# Substitutions in a nanobody against a phage associated protein

The target was a phage associated protein from Pseudomonadota.

Target sequence: MSITLGRNHQINCDEKDLYKFIGYLANHPTDVNLVFEKNSVQGAWGDEGRIQFFSSKAQNIFVPLGFKFTAGVGNIAYRLNCNELFEMLSQLGFVSGGKQNLSTIKANIPSQFHAEFDAGANM

Starting nanobody, numbered sequentially along the chain: EVQLLESGGGLVQPGGSLRLSCAASGFRIGVIYMSWVRQAPGKGPEWVSGIFFFTGLKYYADSVKGRFTISRDNSKNTLYLQMNSLRAEDTAVYYCARDRYRRKRYYIYYRGQGTLVTVSS

Computed backbone of the complex, before any changes:
């Protein structure tokens, strides 16, 4: 199933490739940094944030699959800013930083997508 | 600004049916996990049902499986809970929620004000 995320359609991919990307984010702590800005106001809840990449690895893998990155600044090679994705990442158990609990996140993903998640995590 | 507004509660006899609605604004309802949680008087919150983003896999608590159906209408940005074969123990305030849990555990980010369902003769 083809899916679209983000106000600027930063992600236009097959649904399976979304889970591959999520697996990549979950298991690349030296390349990926998630910056969550959590709004604690009751009733106005929204997770905003940025995904920072310290190399071109994710861009090379995921641009062909329909992911749009923007250039980074300083030691950040690329960014992907997508509030809708960040809300999903929060629901799946992602936290700020690069280090994630892989088994916790995988448990929140439907089993039919576990193969793609594992593939992304092992890239 | 995120808002969730539940409606459709009321008084119904045992064995009856109700359809709850949750109108959402400030986000697209089909791109995140959504759930229904209920709270009976004097009890803690109980997860009832959830619907996963995109493919929309549906999950139910054992206590409601076969009687309740979760659904959503992306064009109206609205989540639904069809409740059939209602029982006295279903009496509760029902909330729609943006939460992390989809398999009988929940971690609520946000929920609406709720709608009261009373099942009584």
């Amino acid at each position: 199933m083809s899916i679209t995320l983000g106000r600027n359609h930063q992600i236009n991919c097959d649904e399976k490739d979304l889970y591959k990307f999520i697996g990549y984010l979950a298991n690349h702590p030296t390349d990926v940094n998630l910056v969550f800005e959590k709004n604690s106001v009751q009733g106005a809840w929204g997770d905003e944030g940025r995904i920072q990449f310290f190399s071109s690895k994710a861009q090379n893998i995921f641009v062909p699959l329909g992911f749009k990155f923007t250039a980074g600044v300083g030691n950040i090679a690329y960014r992907l800013n997508c509030n809708e994705l960040f809300e999903m990442l929060s629901q799946l158990g992602f936290v700020s930083g690069g280090k994630q609990n892989l088994s916790t996140i995988k448990a929140n993903i439907p089993s039919q997508f576990h193969a793609e998640f594992d593939a992304g995590a092992n890239m | 600004e995120v808002q969730l507004l539940e409606s459709g509660g009321g008084l119904v006899q045992p064995g009856g049916s109700l359809r709850l609605s949750c109108a959402a604004s400030g986000f697209r309802i089909g791109v995140i996990y959504m759930s229904w949680v209920r709270q009976a008087p004097g009890k803690g919150p109980e997860w009832v049902s959830g619907i996963f983003f995109f493919t929309g896999l549906k999950y139910y608590a054992d206590s409601v499986k076969g009687r309740f159906t979760i659904s959503r209408d992306n064009s109206k940005n609205t989540l639904y809970l069809q409740m059939n074969s209602l029982r006295a123990e279903d009496t509760a305030v029902y909330y729609c929620a943006r939460d992390r849990y989809r398999r009988k555990r929940y971690y609520i980010y946000y929920r609406g004000q709720g709608t009261l369902v009373t099942v009584s003769s």

All structures and changes in binding below were computed, and none was measured experimentally.

## Trial 1: F53I

F53I replaced a ring in the nanobody's CDR2 that rested against target M88 and L92. It was predicted to destabilize the complex severely. The variant could not be placed reliably, but since isoleucine is also hydrophobic, the ring's size and shape probably mattered.

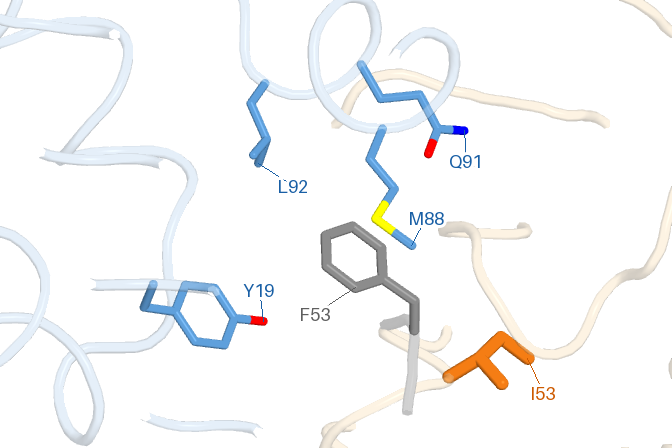
F53I overlaid on the parent's pose, with the old side chain gray, the new one orange and target Y19, M88, Q91 and L92 blue. Throughout, dashed lines are the polar contacts of just the one model drawn; a bond that most other predictions lack is treated as absent in the text.

## Trial 2: R98G

In CDR3, R98G removed a side chain that formed a salt bridge with target E87. The substitution was computed to be highly unfavorable and left the binding mode uncertain. Losing the charge pair was a likely cause, and glycine may also have loosened the loop.

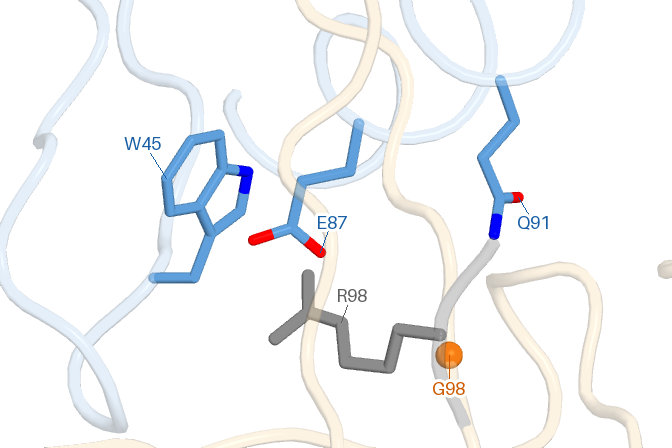
R98G overlaid on the parent's pose, near target W45, E87 and Q91.

## Trial 3: F52V

F52V shortened a CDR2 residue nestled against target Y19, L92 and P110. A large destabilization of the complex was predicted, and no dependable arrangement emerged. Valine was presumably too small to span this nonpolar patch.

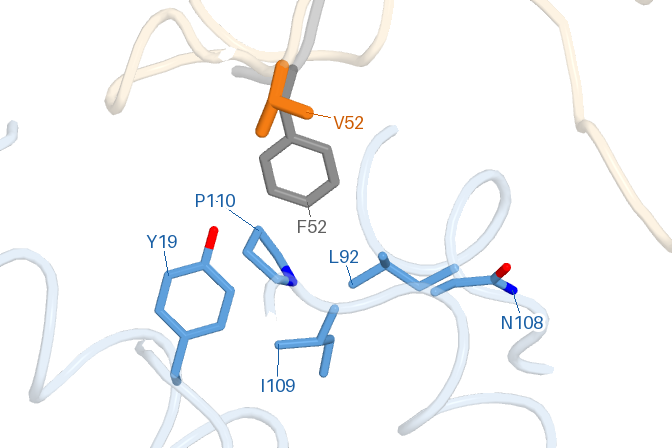
F52V superimposed on the parent's pose, beside target Y19, L92 and P110.

## Trial 4: R28S

R28S altered a CDR1 arginine that paired with target E84 and hydrogen bonded to the backbone of target T4. This was computed to be strongly unfavorable. The new contacts were unclear, but short, neutral serine probably could not replace either interaction.

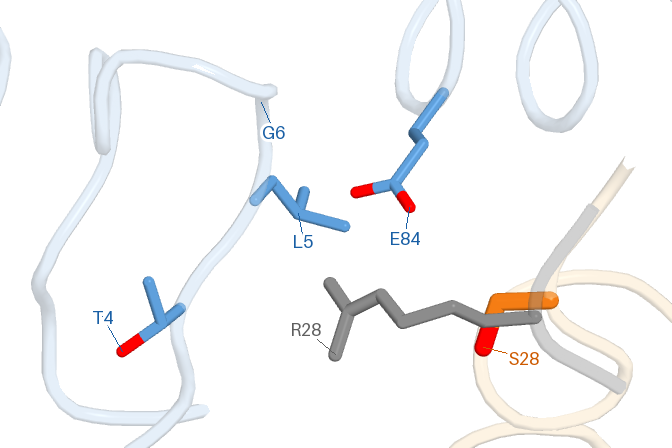
R28S overlaid on the parent's pose, near target T4 and E84.

## Trial 5: R98H

R98H put histidine in place of the CDR3 arginine bridged to target E87. It was predicted to destabilize the complex greatly, leaving no trustworthy placement. Histidine is shorter and mostly uncharged at neutral pH, so this result and R98G together suggested a need for a long, positive side chain.

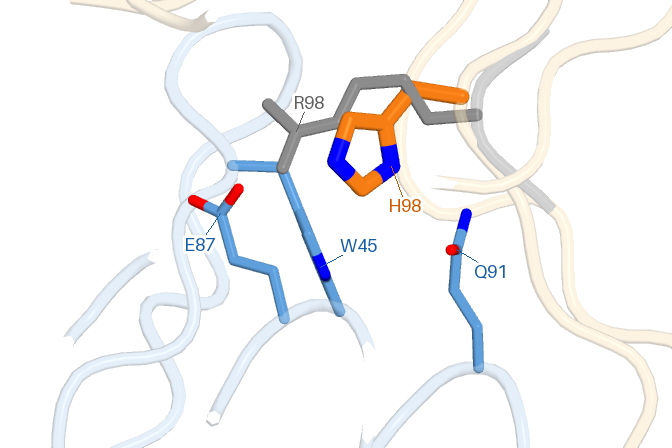
R98H superimposed on the parent's pose, beside target W45, E87 and Q91.

## Trial 6: F52T

F52T exchanged the CDR2 ring touching target Y19, L92 and P110 for a small polar residue. The change was computed to be unfavorable, though less so than valine. Both variants probably suffered from lost bulk, but the pose was again uncertain and could not explain why threonine cost less.

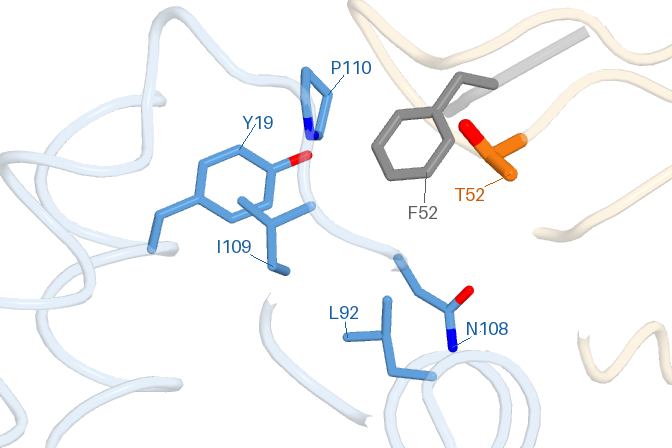
F52T with target Y19, L92 and P110.

## Trial 7: Y110R

Y110R replaced a CDR3 tyrosine that only grazed target Q42. It was predicted to stabilize the complex, and the variant became the parent.

R110 made glancing contacts with target Q42, W45, D47, E87 and S90, so attraction to the two acidic residues plausibly helped. Elsewhere, nanobody T55 met target F113 but lost a hydrogen bond to target E15, and nanobody D99 lost its backbone hydrogen bond to target Q91.

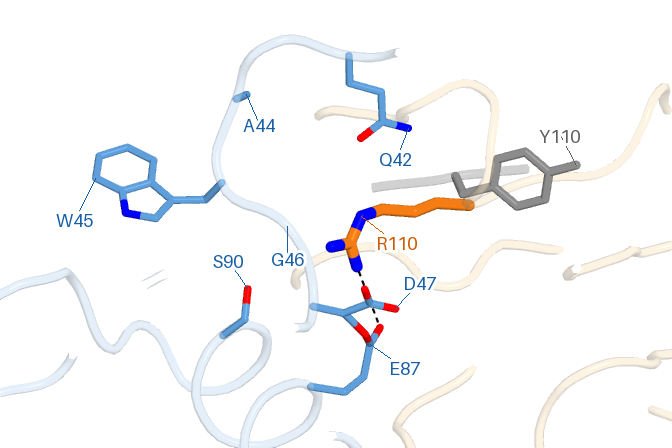
Y110R with target Q42, W45, D47, E87 and S90.

## Trial 8: Y59H

Y59H changed a CDR2 residue in light contact with target P110. The substitution was computed to be very unfavorable. H59 made no consistent contact with the target, but so small a loss hardly explained the result. Tyrosine may have supported the loop's shape.

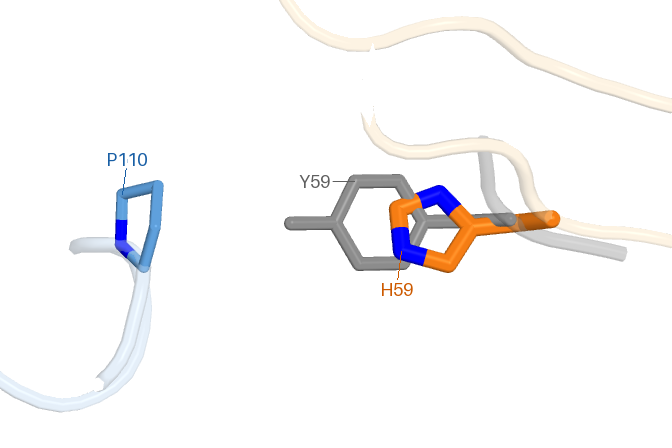
Y59H with target P110.

## Trial 9: F53Y

F53Y added a hydroxyl to the CDR2 ring lying against target M88 and L92. This was predicted to destabilize the complex.

Y53 touched target Y19 and M88, while both it and nanobody F52 lost their packing against target L92. Nanobody T55 regained its hydrogen bond to target E15 and left target F113. Keeping a ring seemed to hurt less than isoleucine had, but the hydroxyl probably disturbed the hydrophobic fit.

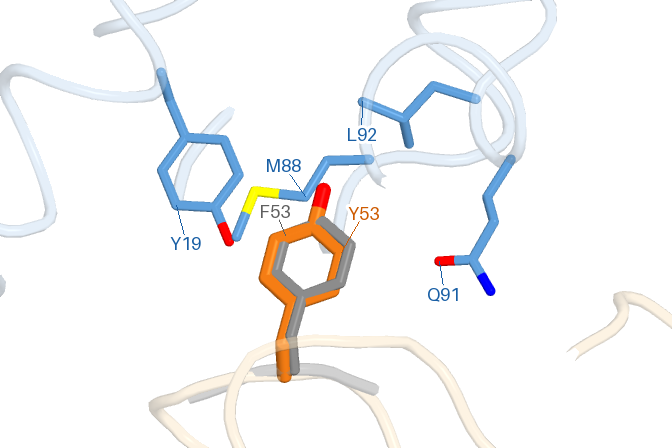
F53Y with target Y19, M88, Q91 and L92.

## Trial 10: R28Y

R28Y placed a ring where the CDR1 arginine engaged target E84 and the T4 backbone. It was computed to be sharply unfavorable, with no reliable binding geometry. Neither a small nor a large neutral residue had served here, which pointed to a need for arginine's charge and hydrogen bonding.

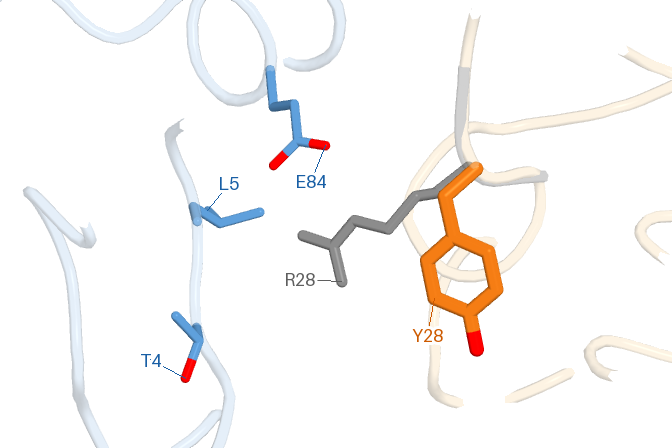
R28Y overlaid on the parent's pose, near target T4, L5 and E84.

## Trial 11: Y109E

Y109E swapped a CDR3 tyrosine leaning against target Q42 for an acid. The prediction was a major destabilization of the complex. No clear pose resulted, but lost ring packing and repulsion from nearby target E87 were both plausible causes.

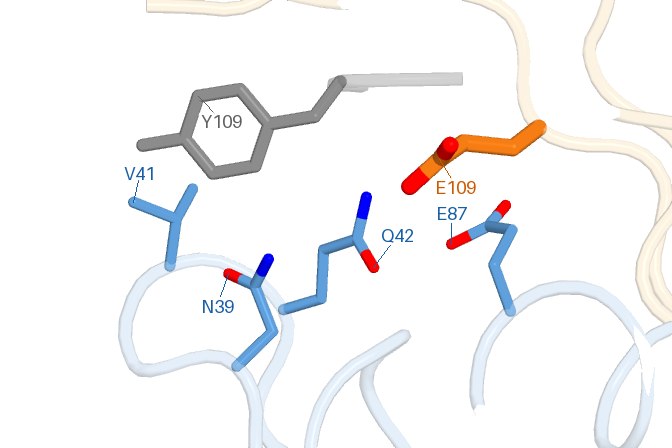
Y109E superimposed on the parent's pose, beside target N39, V41, Q42 and E87.

## Trial 12: L57N

L57N put an amide in place of a CDR2 leucine that touched target P110. This was computed to be favorable, and it joined Y110R in the new parent.

N57 kept the P110 contact and hydrogen bonded to target Q112, suggesting that a polar group of similar size suited this spot. Hydrogen bonds also appeared from nanobody T55 to target E15 and from nanobody R102 to target N108.

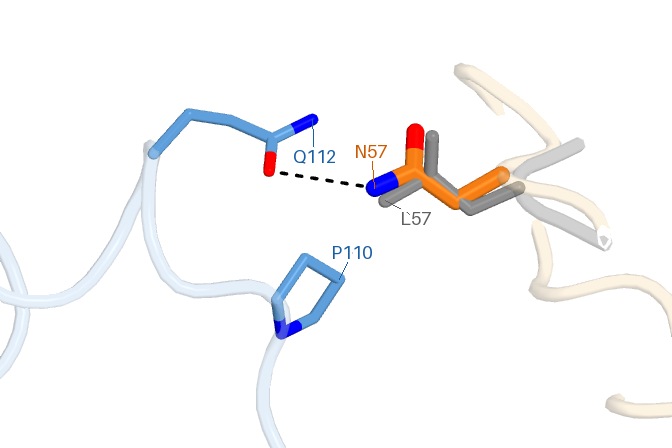
L57N with target P110 and Q112.

## Trial 13: T55R

T55R lengthened a CDR2 residue that touched target F113 and hydrogen bonded to target E15 through both backbone and side chain. The effect was computed to be essentially neutral, so the parent kept T55. R55 lay against both target residues and formed a salt bridge with E15, which perhaps just offset the lost hydrogen bonds.

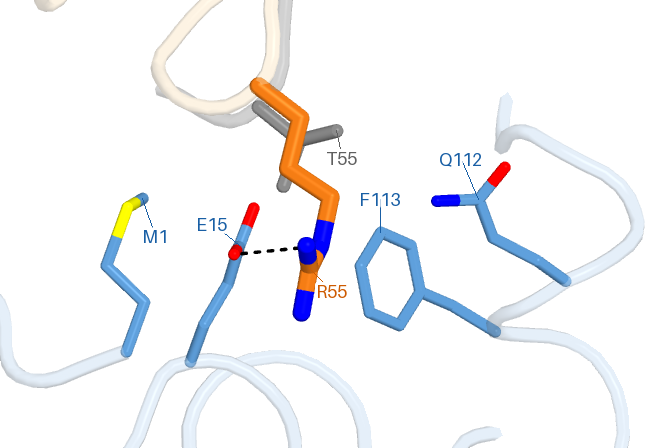
T55R with target M1, E15, Q112 and F113.

## Trial 14: D99Y

D99Y enlarged a CDR3 residue that, in this parent, only brushed target Q91. It was predicted to destabilize the complex heavily, and the variant's placement was unresolved. That faint contact offered little explanation, though tyrosine may have been too bulky, or aspartate may have organized the arginine-rich loop.

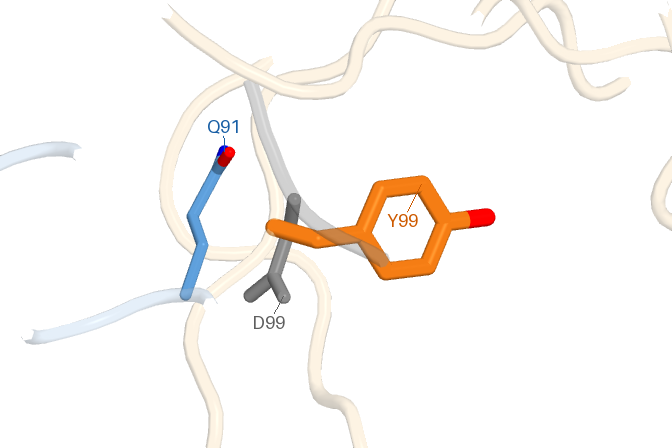
D99Y with target Q91.

## Trial 15: R110Y

R110Y restored the original tyrosine in CDR3, where the arginine by now lay against target W45 and formed a salt bridge with target E87. The reversal was computed to be unfavorable, and R110 stayed.

Y110 rested against target A44 instead. Nanobody D99 recovered its backbone hydrogen bond to target Q91, while nanobody R100 lost its packing against target N108 and R102 lost its hydrogen bond to that residue. The result supported the idea that positive charge near E87 helped.

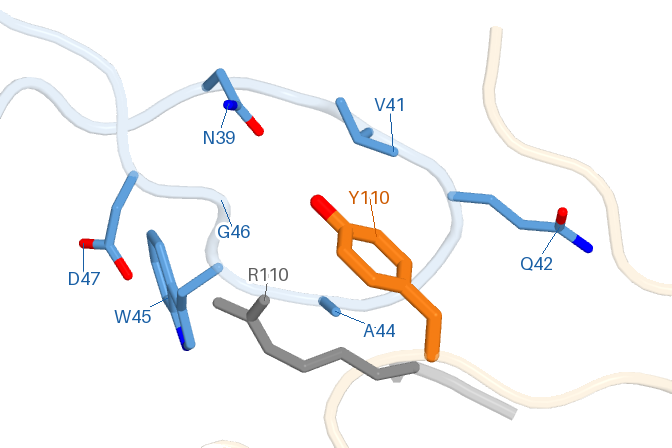
R110Y with target Q42, A44, W45 and D47.

## The best design and what this target wants

The best design carried Y110R and L57N. Together they were computed to be strongly favorable relative to the start, although the interface was predicted with only moderate confidence.

Final sequence: EVQLLESGGGLVQPGGSLRLSCAASGFRIGVIYMSWVRQAPGKGPEWVSGIFFFTGNKYYADSVKGRFTISRDNSKNTLYLQMNSLRAEDTAVYYCARDRYRRKRYYIYRRGQGTLVTVSS

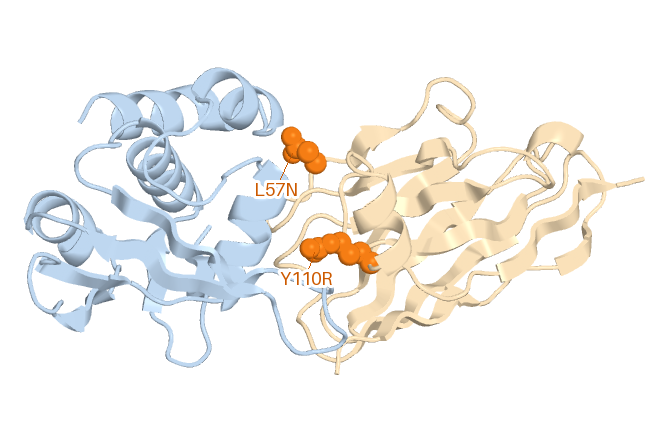
The whole final complex, with the target pale blue, the nanobody pale orange and its substituted side chains N57 and R110 as orange spheres.

The predictions favor arginines facing the target's acidic helix residues: nanobody R28 at target E84, and nanobody R98 and R110 at target E87, beside W45. They also favor phenylalanines at nanobody positions 52 and 53, covering target Y19, M88, L92 and P110. Nanobody F54 extended this hydrophobic contact but was never varied. Beside that patch, nanobody position 57 preferred an amide able to reach target Q112, while position 55 accepted either threonine or arginine opposite target E15.

On the nanobody, the predictions argue against shrinking F52 or F53, adding a hydroxyl to F53, neutralizing those three arginines or putting an acid at position 109. They also favor keeping Y59 and D99, where the substitutions tried were costly even though both residues made little contact with the target.